# Mutating a minibinder against demethylmenaquinone methyltransferase

The target is demethylmenaquinone methyltransferase from Clostridium.

Target sequence: MITHKLDAKDTLKIENEKRRKILPPEQTLINLDLQTGDVMADIGCGIGYFTIPASKIVGKNGKILALDISDEMLQDVEEKIIENDISNVETILTEENNLKLESNSVTFAFASNIIHEVEEKERFLNEIKRIICPEGKIAILEWEKIDSDFGPPIEWRLDRMDLIKLLDELNFSTISTIDIGEDFYGIIAQK

Starting binder: MRRRRRPIDVDELKARIMEALGLSEKELQRWWWSFMLNYLADYDFDDDEDDIIAAARRYFRRR

The two are predicted to dock like this:
Amino acid sequence: MITHKLDAKDTLKIENEKRRKILPPEQTLINLDLQTGDVMADIGCGIGYFTIPASKIVGKNGKILALDISDEMLQDVEEKIIENDISNVETILTEENNLKLESNSVTFAFASNIIHEVEEKERFLNEIKRIICPEGKIAILEWEKIDSDFGPPIEWRLDRMDLIKLLDELNFSTISTIDIGEDFYGIIAQK
Amino acid sequence: MRRRRRPIDVDELKARIMEALGLSEKELQRWWWSFMLNYLADYDFDDDEDDIIAAARRYFRRR
């Protein structure tokens, strides 16, 4: 008996609670090696799921640059930083292949669940590499390529070994990968 | 006659988004989790489904 048991709003609330359980933002960022004092670009920040927790991790001597192509997303982030009395976050309206940041300006570039959506991945990753300072790093969070009920269909998910190979071809170094629960993987690499 | 619409489930909401934007099920599925997790996840949904469909139109258009 598959029926209309919940309205759409209740279903979406349940899915958001599930995300917080399987992808706790503070611990995820710590596991991806975000540290106090980092200057982090949150690339494709959305509604600020990682932006707000990241601001607390990097602390008053660090900074978060919340980047998105959607002005609506950035307005939501701006409301959250006001509500939480946060002073170390700046929002920047960007384009897909132009992050609007100076070269060598961030220590930690973070891309959560967006690489699989990018059509010209090499161009996008090169733009990310440009903004990272020497010895800085990229951290990527993506869906594990498995057939599961949560997340996009498997054919749209990006295999971690393919992404590692692409990063290697683009001359990122010290490439490592971790499991983030059962549903995600992380990759950390240096410029 | 009525001031409020009856609630719809997520399957009906998806169907209305597909119809409004001319999307196939595969096209919707490609972007659905990104839309849900990045756009809708912390919203207080006092809005009706027409507001969610309008948000979906803006979100999917940039894709």
């Amino acid at each position: 008996m598959i029926t209309h048991k919940l309205d759409a709003k209740d279903t979406l609330k349940i899915e958001n609670e599930k995300r917080r359980k399987i992808l706790p933002p503070e611990q995820t960022l710590i596991n991806l090696d975000l540290q106090t004092g980092d200057v982090m670009a949150d690339i494709g920040c959305g509604i600020g799921y990682f932006t707000i927790p990241a601001s607390k991790i990097v602390g008053k001597n660090g900074k978060i640059l919340a980047l998105d192509i959607s002005d609506e997303m950035l307005q939501d982030v701006e409301e959250k930083i006001i509500e939480n009395d946060i002073s170390n976050v700046e929002t920047i309206l960007t384009e897909e292949n132009n992050l609007k940041l100076e070269s060598n300006s961030v220590t930690f570039a973070f891309a959560s669940n967006i690489i699989h959506e990018v059509e010209e991945k090499e161009r996008f990753l090169n733009e990310i590499k440009r903004i990272i300072c020497p010895e800085g790093k990229i951290a990527i969070l993506e869906w594990e390529k498995i057939d599961s009920d949560f997340g996009p269909p498997i054919e749209w998910r990006l295999d971690r070994m393919d992404l590692i190979k692409l990063l290697d071809e683009l001359n990122f170094s010290t490439i490592s990968t971790i499991d983030i629960g059962e549903d995600f993987y992380g990759i950390i690499a240096q410029k | 006659m009525r001031r409020r619409r009856r609630p719809i489930d997520v399957d009906e909401l998806k169907a209305r988004i597909m119809e409004a934007l001319g999307l196939s099920e595969k096209e919707l599925q490609r972007w659905w989790w990104s839309f849900m997790l990045n756009y809708l996840a912390d919203y207080d949904f006092d809005d009706d489904e027409d507001d969610i469909i309008a948000a979906a139109r803006r979100y999917f258009r940039r894709r």

Every structure and binding outcome here is a computer prediction, not a measurement.

## 1. What happens to affinity when the binder gets Pro7Asn/Tyr39Phe?

Predicted affinity falls. In the starting binder, loop residue Pro7 rests against target Asp7, while Tyr39 in helix 2 touches target Met73 and hydrogen-bonds to Glu72. Phenylalanine lacks the hydroxyl for that bond, but the variant cannot be placed reliably, so the cause is uncertain.

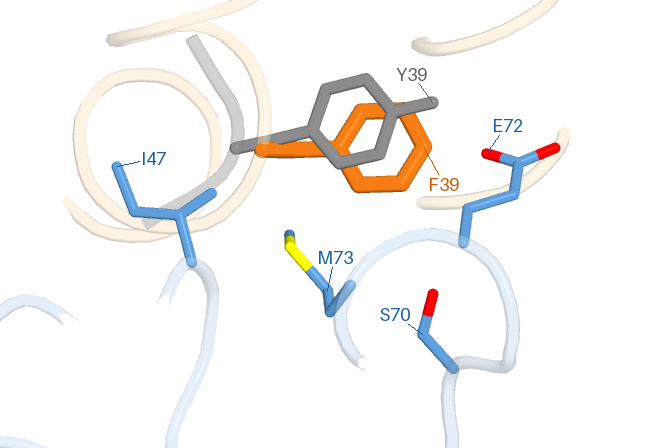
Tyr39Phe near target Glu72 and Met73, with the old side chain gray, the new one orange and target residues blue. Here and below, any dashes link polar atoms that lie close in one sampled model; the discussion ignores those that don't recur across predictions.

## 2. What does Trp33Leu/Ser34Gln do to binding?

Modelled binding becomes weaker. On helix 2, Trp33 lies against target Glu15, Phe150 and Gly151, and Ser34 hydrogen-bonds to target Glu117. Leucine may cover too little surface, or glutamine may be too long, though no dependable structure emerges to check.

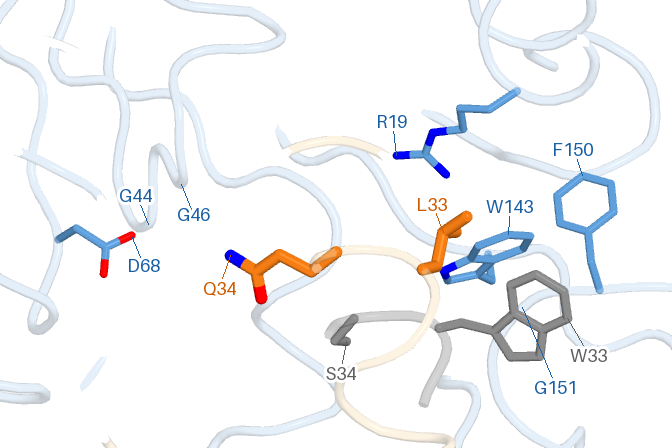
Trp33Leu/Ser34Gln near target Trp143, Phe150 and Gly151.

## 3. Is Met36Tyr/Asn38Arg stronger, weaker or no different?

It is predicted to be a much stronger binder. Both mutations sit in helix 2. Tyr36 keeps methionine's contacts with target Leu12 and Glu15, adds packing against Asn16 and Arg19, and hydrogen-bonds to Asn16 and the Glu15 backbone. Where Asn38 only grazed the target, Arg38 forms a salt bridge with its Asp68, touches Gly44 and shares a backbone hydrogen bond with Ile47.

The binder also shifts, and its N-terminal loop trades target Asp7 and Ala8 for Asp10. Either mutation could drive the gain, and this variant becomes the parent.

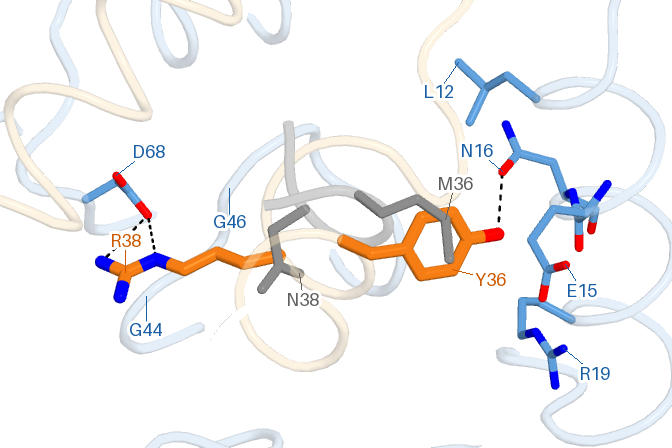
Met36Tyr/Asn38Arg with target Glu15, Asn16, Arg19 and Asp68.

## 4. How does Trp33Tyr/Ile52Leu affect binding strength?

Computed strength drops sharply. The smaller ring of Tyr33 still meets target Phe150 and Gly151, but loses Glu15, Trp143 and a hydrogen bond to the Asp149 backbone. Ile52 in helix 3 hardly reached the target, so position 33 is the likelier cause.

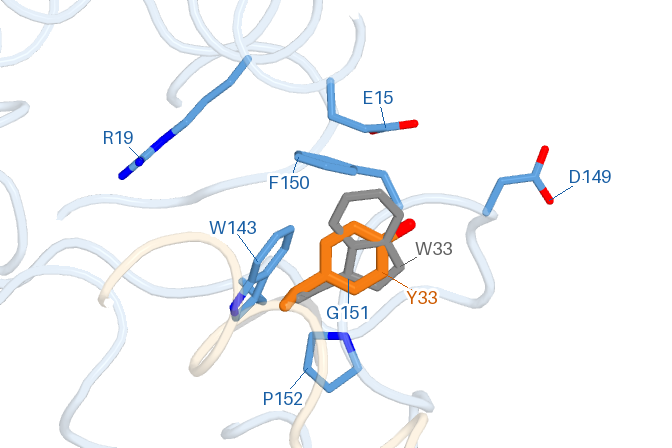
Trp33Tyr among target Glu15, Trp143, Asp149 and Phe150.

## 5. What would you expect from Ala41Ser/Arg63Tyr?

The prediction is a steep decline. Binder loop position 41 touches target Tyr49 with either side chain. At the binder's C-terminus, however, Arg63 loses its salt bridge to target Glu117, and neutral tyrosine finds no lasting contact, suggesting that the charge matters.

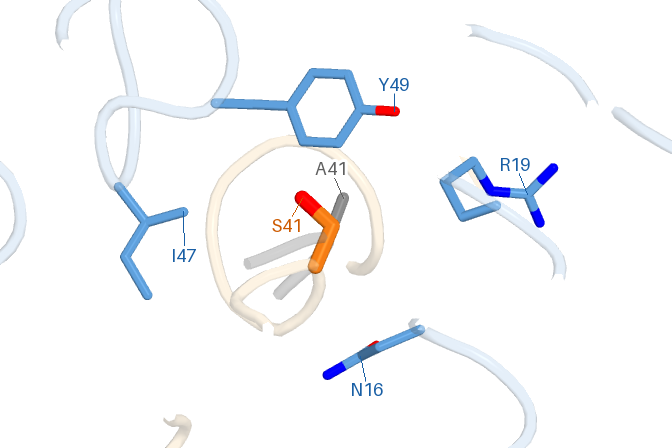
Ala41Ser beside target Ile47 and Tyr49.

## 6. Where does affinity go with Tyr36Phe/Tyr59Phe?

It falls in the model. Each mutation removes a hydroxyl. Phe36 keeps most of its packing but loses the hydrogen bonds to target Glu15 and Asn16, while Phe59 in helix 3 gives up tyrosine's bond to target Glu117. Either loss could contribute.

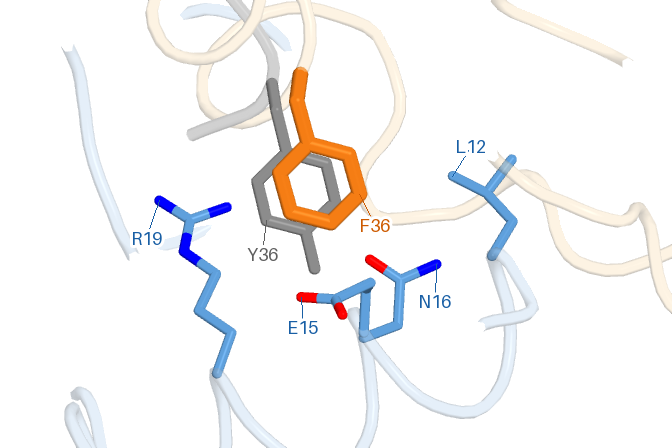
Tyr36Phe against target Leu12, Glu15, Asn16 and Arg19.

## 7. What follows for binding from Asp9Thr/Tyr39Trp?

Predicted binding becomes much weaker. The parent's loop residue Asp9 hydrogen-bonds to target Thr11, and its Tyr39 nestles among target Gly46, Ser70 and Met73 while bonding to Asp68. Tryptophan may be too bulky there, but without a trustworthy pose that remains a guess.

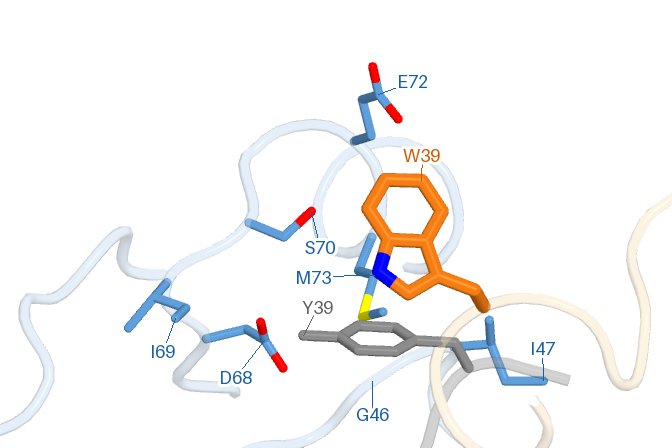
Tyr39Trp near target Gly46, Asp68, Ser70 and Met73.

## 8. Does Arg58Leu/Arg62Glu strengthen binding, weaken it or leave it alone?

It greatly weakens modelled binding. The two helix 3 arginines form salt bridges with target Glu72 and Glu96, respectively, and both lean on target Ile69. Leucine removes one charge and glutamate reverses the other. Both bridges vanish, which suggests this acidic patch prefers positive partners.

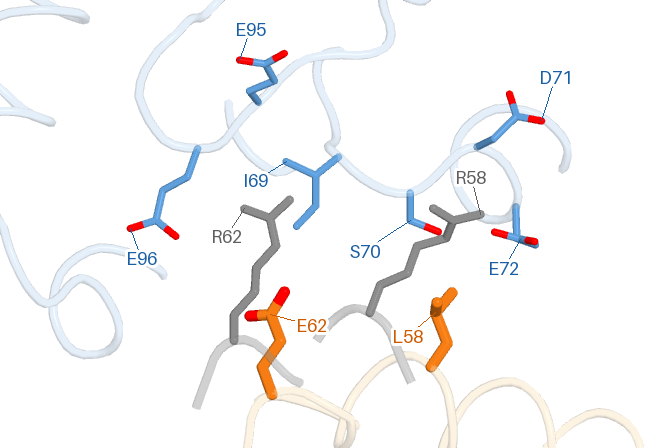
Arg58Leu/Arg62Glu with target Ile69, Glu72 and Glu96.

## 9. What is the impact of Tyr36Phe/Tyr39Asn?

Predicted binding strength decreases greatly. Phe36 again lacks tyrosine's hydrogen bonds, and the short Asn39 retains only target Met73 as the binder shifts. The drop exceeds that of the other Tyr36Phe variant, hinting that the ring at binder position 39 matters too.

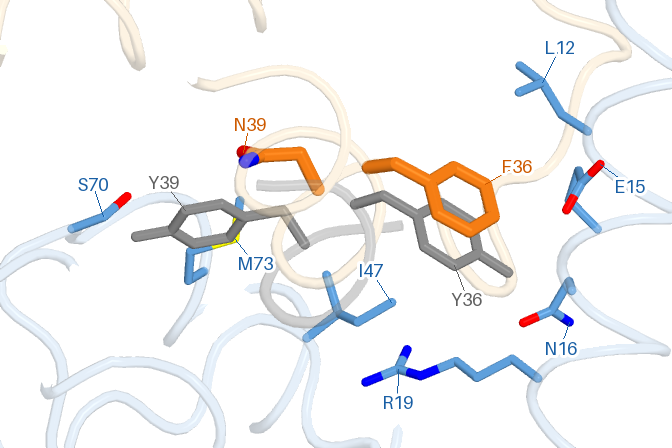
Tyr36Phe/Tyr39Asn with target Glu15, Asn16, Ser70 and Met73.

## 10. How would you expect Arg30Ser/Arg38Met to fare?

Computed binding declines steeply. Serine is probably too short to copy Arg30's packing from helix 2 onto target Trp156, and methionine cannot replace Arg38's salt bridge to target Asp68. The variant's placement is too uncertain to confirm either explanation.

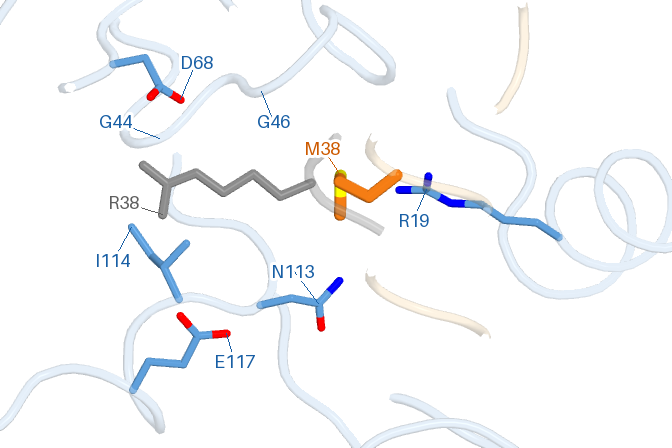
Arg38Met near target Gly44, Gly46 and Asp68.

## 11. What happens to affinity with Tyr39His/Tyr43Trp?

Affinity is predicted to fall. His39 keeps target Met73 but loses the hydrogen bond to Asp68. In the following binder loop, Trp43 exchanges tyrosine's packing on target Ile47 and Met73 for a backbone hydrogen bond to Asn16. The binder moves, and the new contacts apparently fail to compensate.

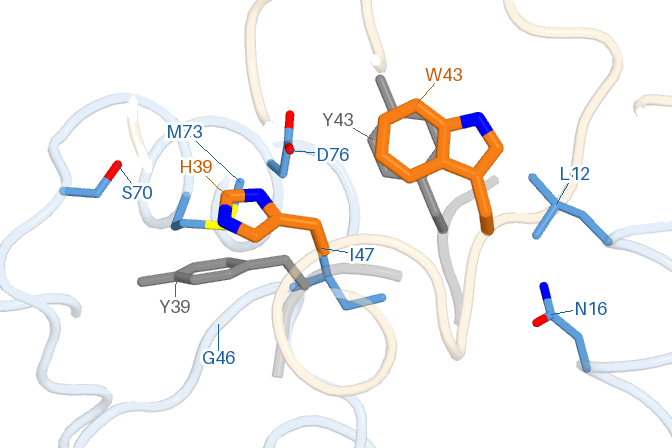
Tyr39His/Tyr43Trp with target Asn16, Ile47 and Met73.

## 12. What does Leu37Asp/Asp47Ala mean for binding?

Binding becomes stronger in the model. Leu37 in helix 2 lay against target Asn113, Trp143 and Phe184. Aspartate instead forms a salt bridge with target Arg19 and hydrogen-bonds to Asn113 and Trp143, satisfying polar groups that leucine cannot.

Binder loop position 47 has no stable target contact before or after, so Asp37 is the likelier contributor, though it is never added alone. This variant becomes the parent.

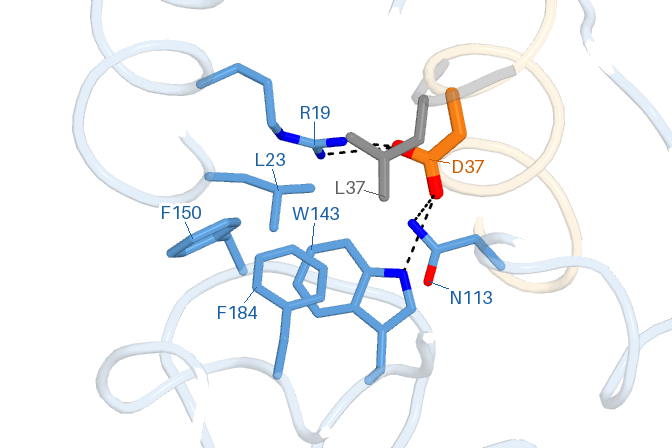
Leu37Asp among target Arg19, Asn113 and Trp143.

## 13. Is Ile8Leu/Asp9Thr stronger, weaker or unchanged?

It is a far weaker binder by prediction. The parent's Ile8 and Asp9 fasten its N-terminal loop along target Lys9 through Leu12, largely by backbone hydrogen bonds. Their replacements meet target Ala8 and Lys5 instead, suggesting that side chains help set how the backbones line up.

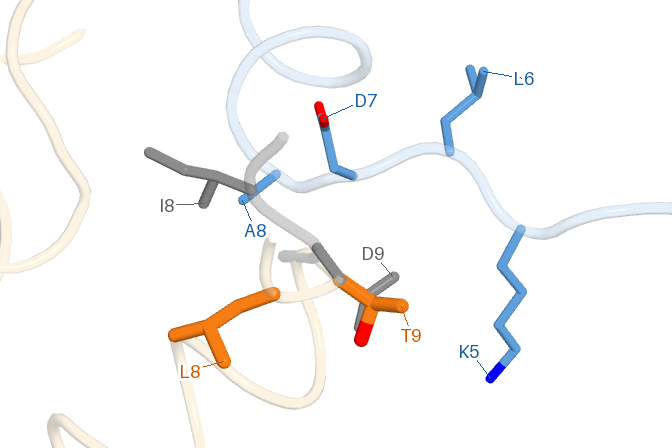
Ile8Leu/Asp9Thr near target Lys5 and Ala8, with the old binder laid onto the new pose.

## 14. How does binding strength respond to Asp9Thr/Ala41Gln?

Modelled strength decreases sharply. Gln41 gains a hydrogen bond to target Arg19, but Thr9 loses aspartate's bonds to target Lys9 and Thr11. Every variant containing Asp9Thr does much worse, which casts suspicion on it without isolating it.

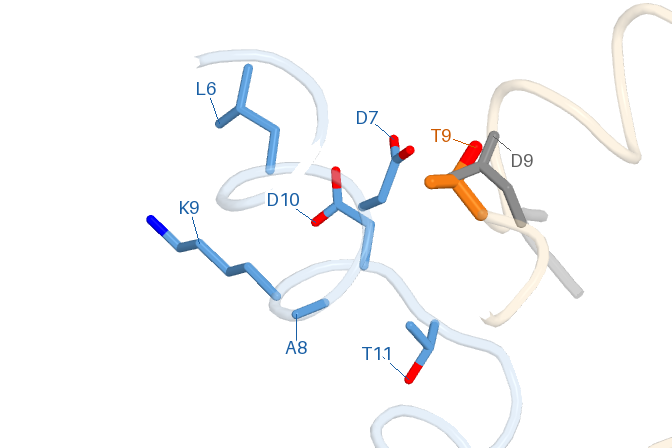
Asp9Thr beside target Lys9, Asp10 and Thr11.

## 15. What would you anticipate from Asp37Leu/Arg38Asp?

A large decline is predicted. Leucine cannot make Asp37's polar contacts, and Asp38 puts a negative charge where arginine paired with target Asp68. No reliable pose shows the result, but earlier parents tolerated Leu37, so the charge reversal is the stronger suspect.

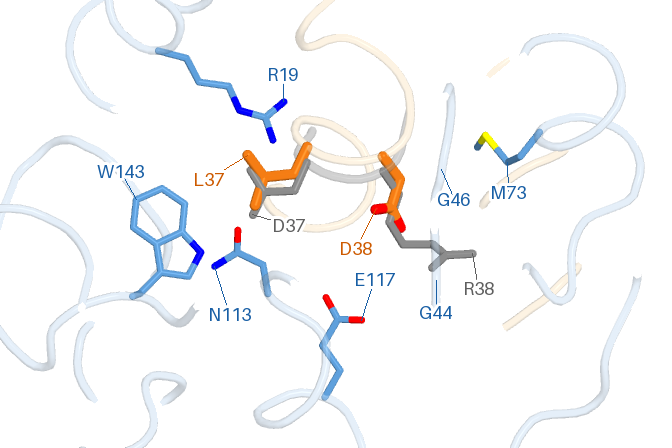
Asp37Leu/Arg38Asp near target Arg19, Asn113 and Trp143.

## What this target wants from a binder

The best design is variant 12, which carries Met36Tyr/Leu37Asp/Asn38Arg/Asp47Ala and is predicted to bind far better than the start.

Final binder: MRRRRRPIDVDELKARIMEALGLSEKELQRWWWSFYDRYLADYDFDADEDDIIAAARRYFRRR

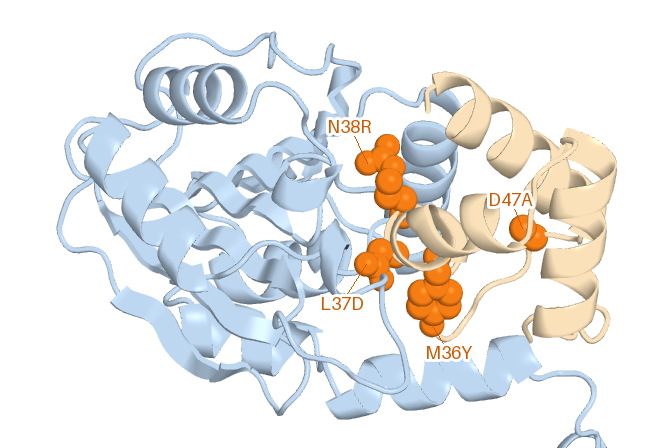
The final complex, with the target pale blue, the binder pale orange and the mutated side chains as orange spheres.

The predictions favor a helix 2 that combines aromatic packing with matched polar groups: Tyr36 for target Glu15 and Asn16, acidic Asp37 for target Arg19, and basic Arg38 for target Asp68. On either side, they favor keeping the broad ring of Trp33 and the tyrosine at 39.

Elsewhere on the binder, they favor Arg58 facing target Glu72, Tyr59 and Arg63 facing target Glu117, and Ile8 and Asp9 in the N-terminal loop. That loop's contacts with target Asp10 rearrange in many weaker variants, even when the mutations are distant.

Since the mutations come in pairs, these individual preferences are inferences. On that evidence, avoid shrinking the interface aromatics, stripping tyrosine hydroxyls, and neutralizing or reversing the arginines that face the target's acidic residues.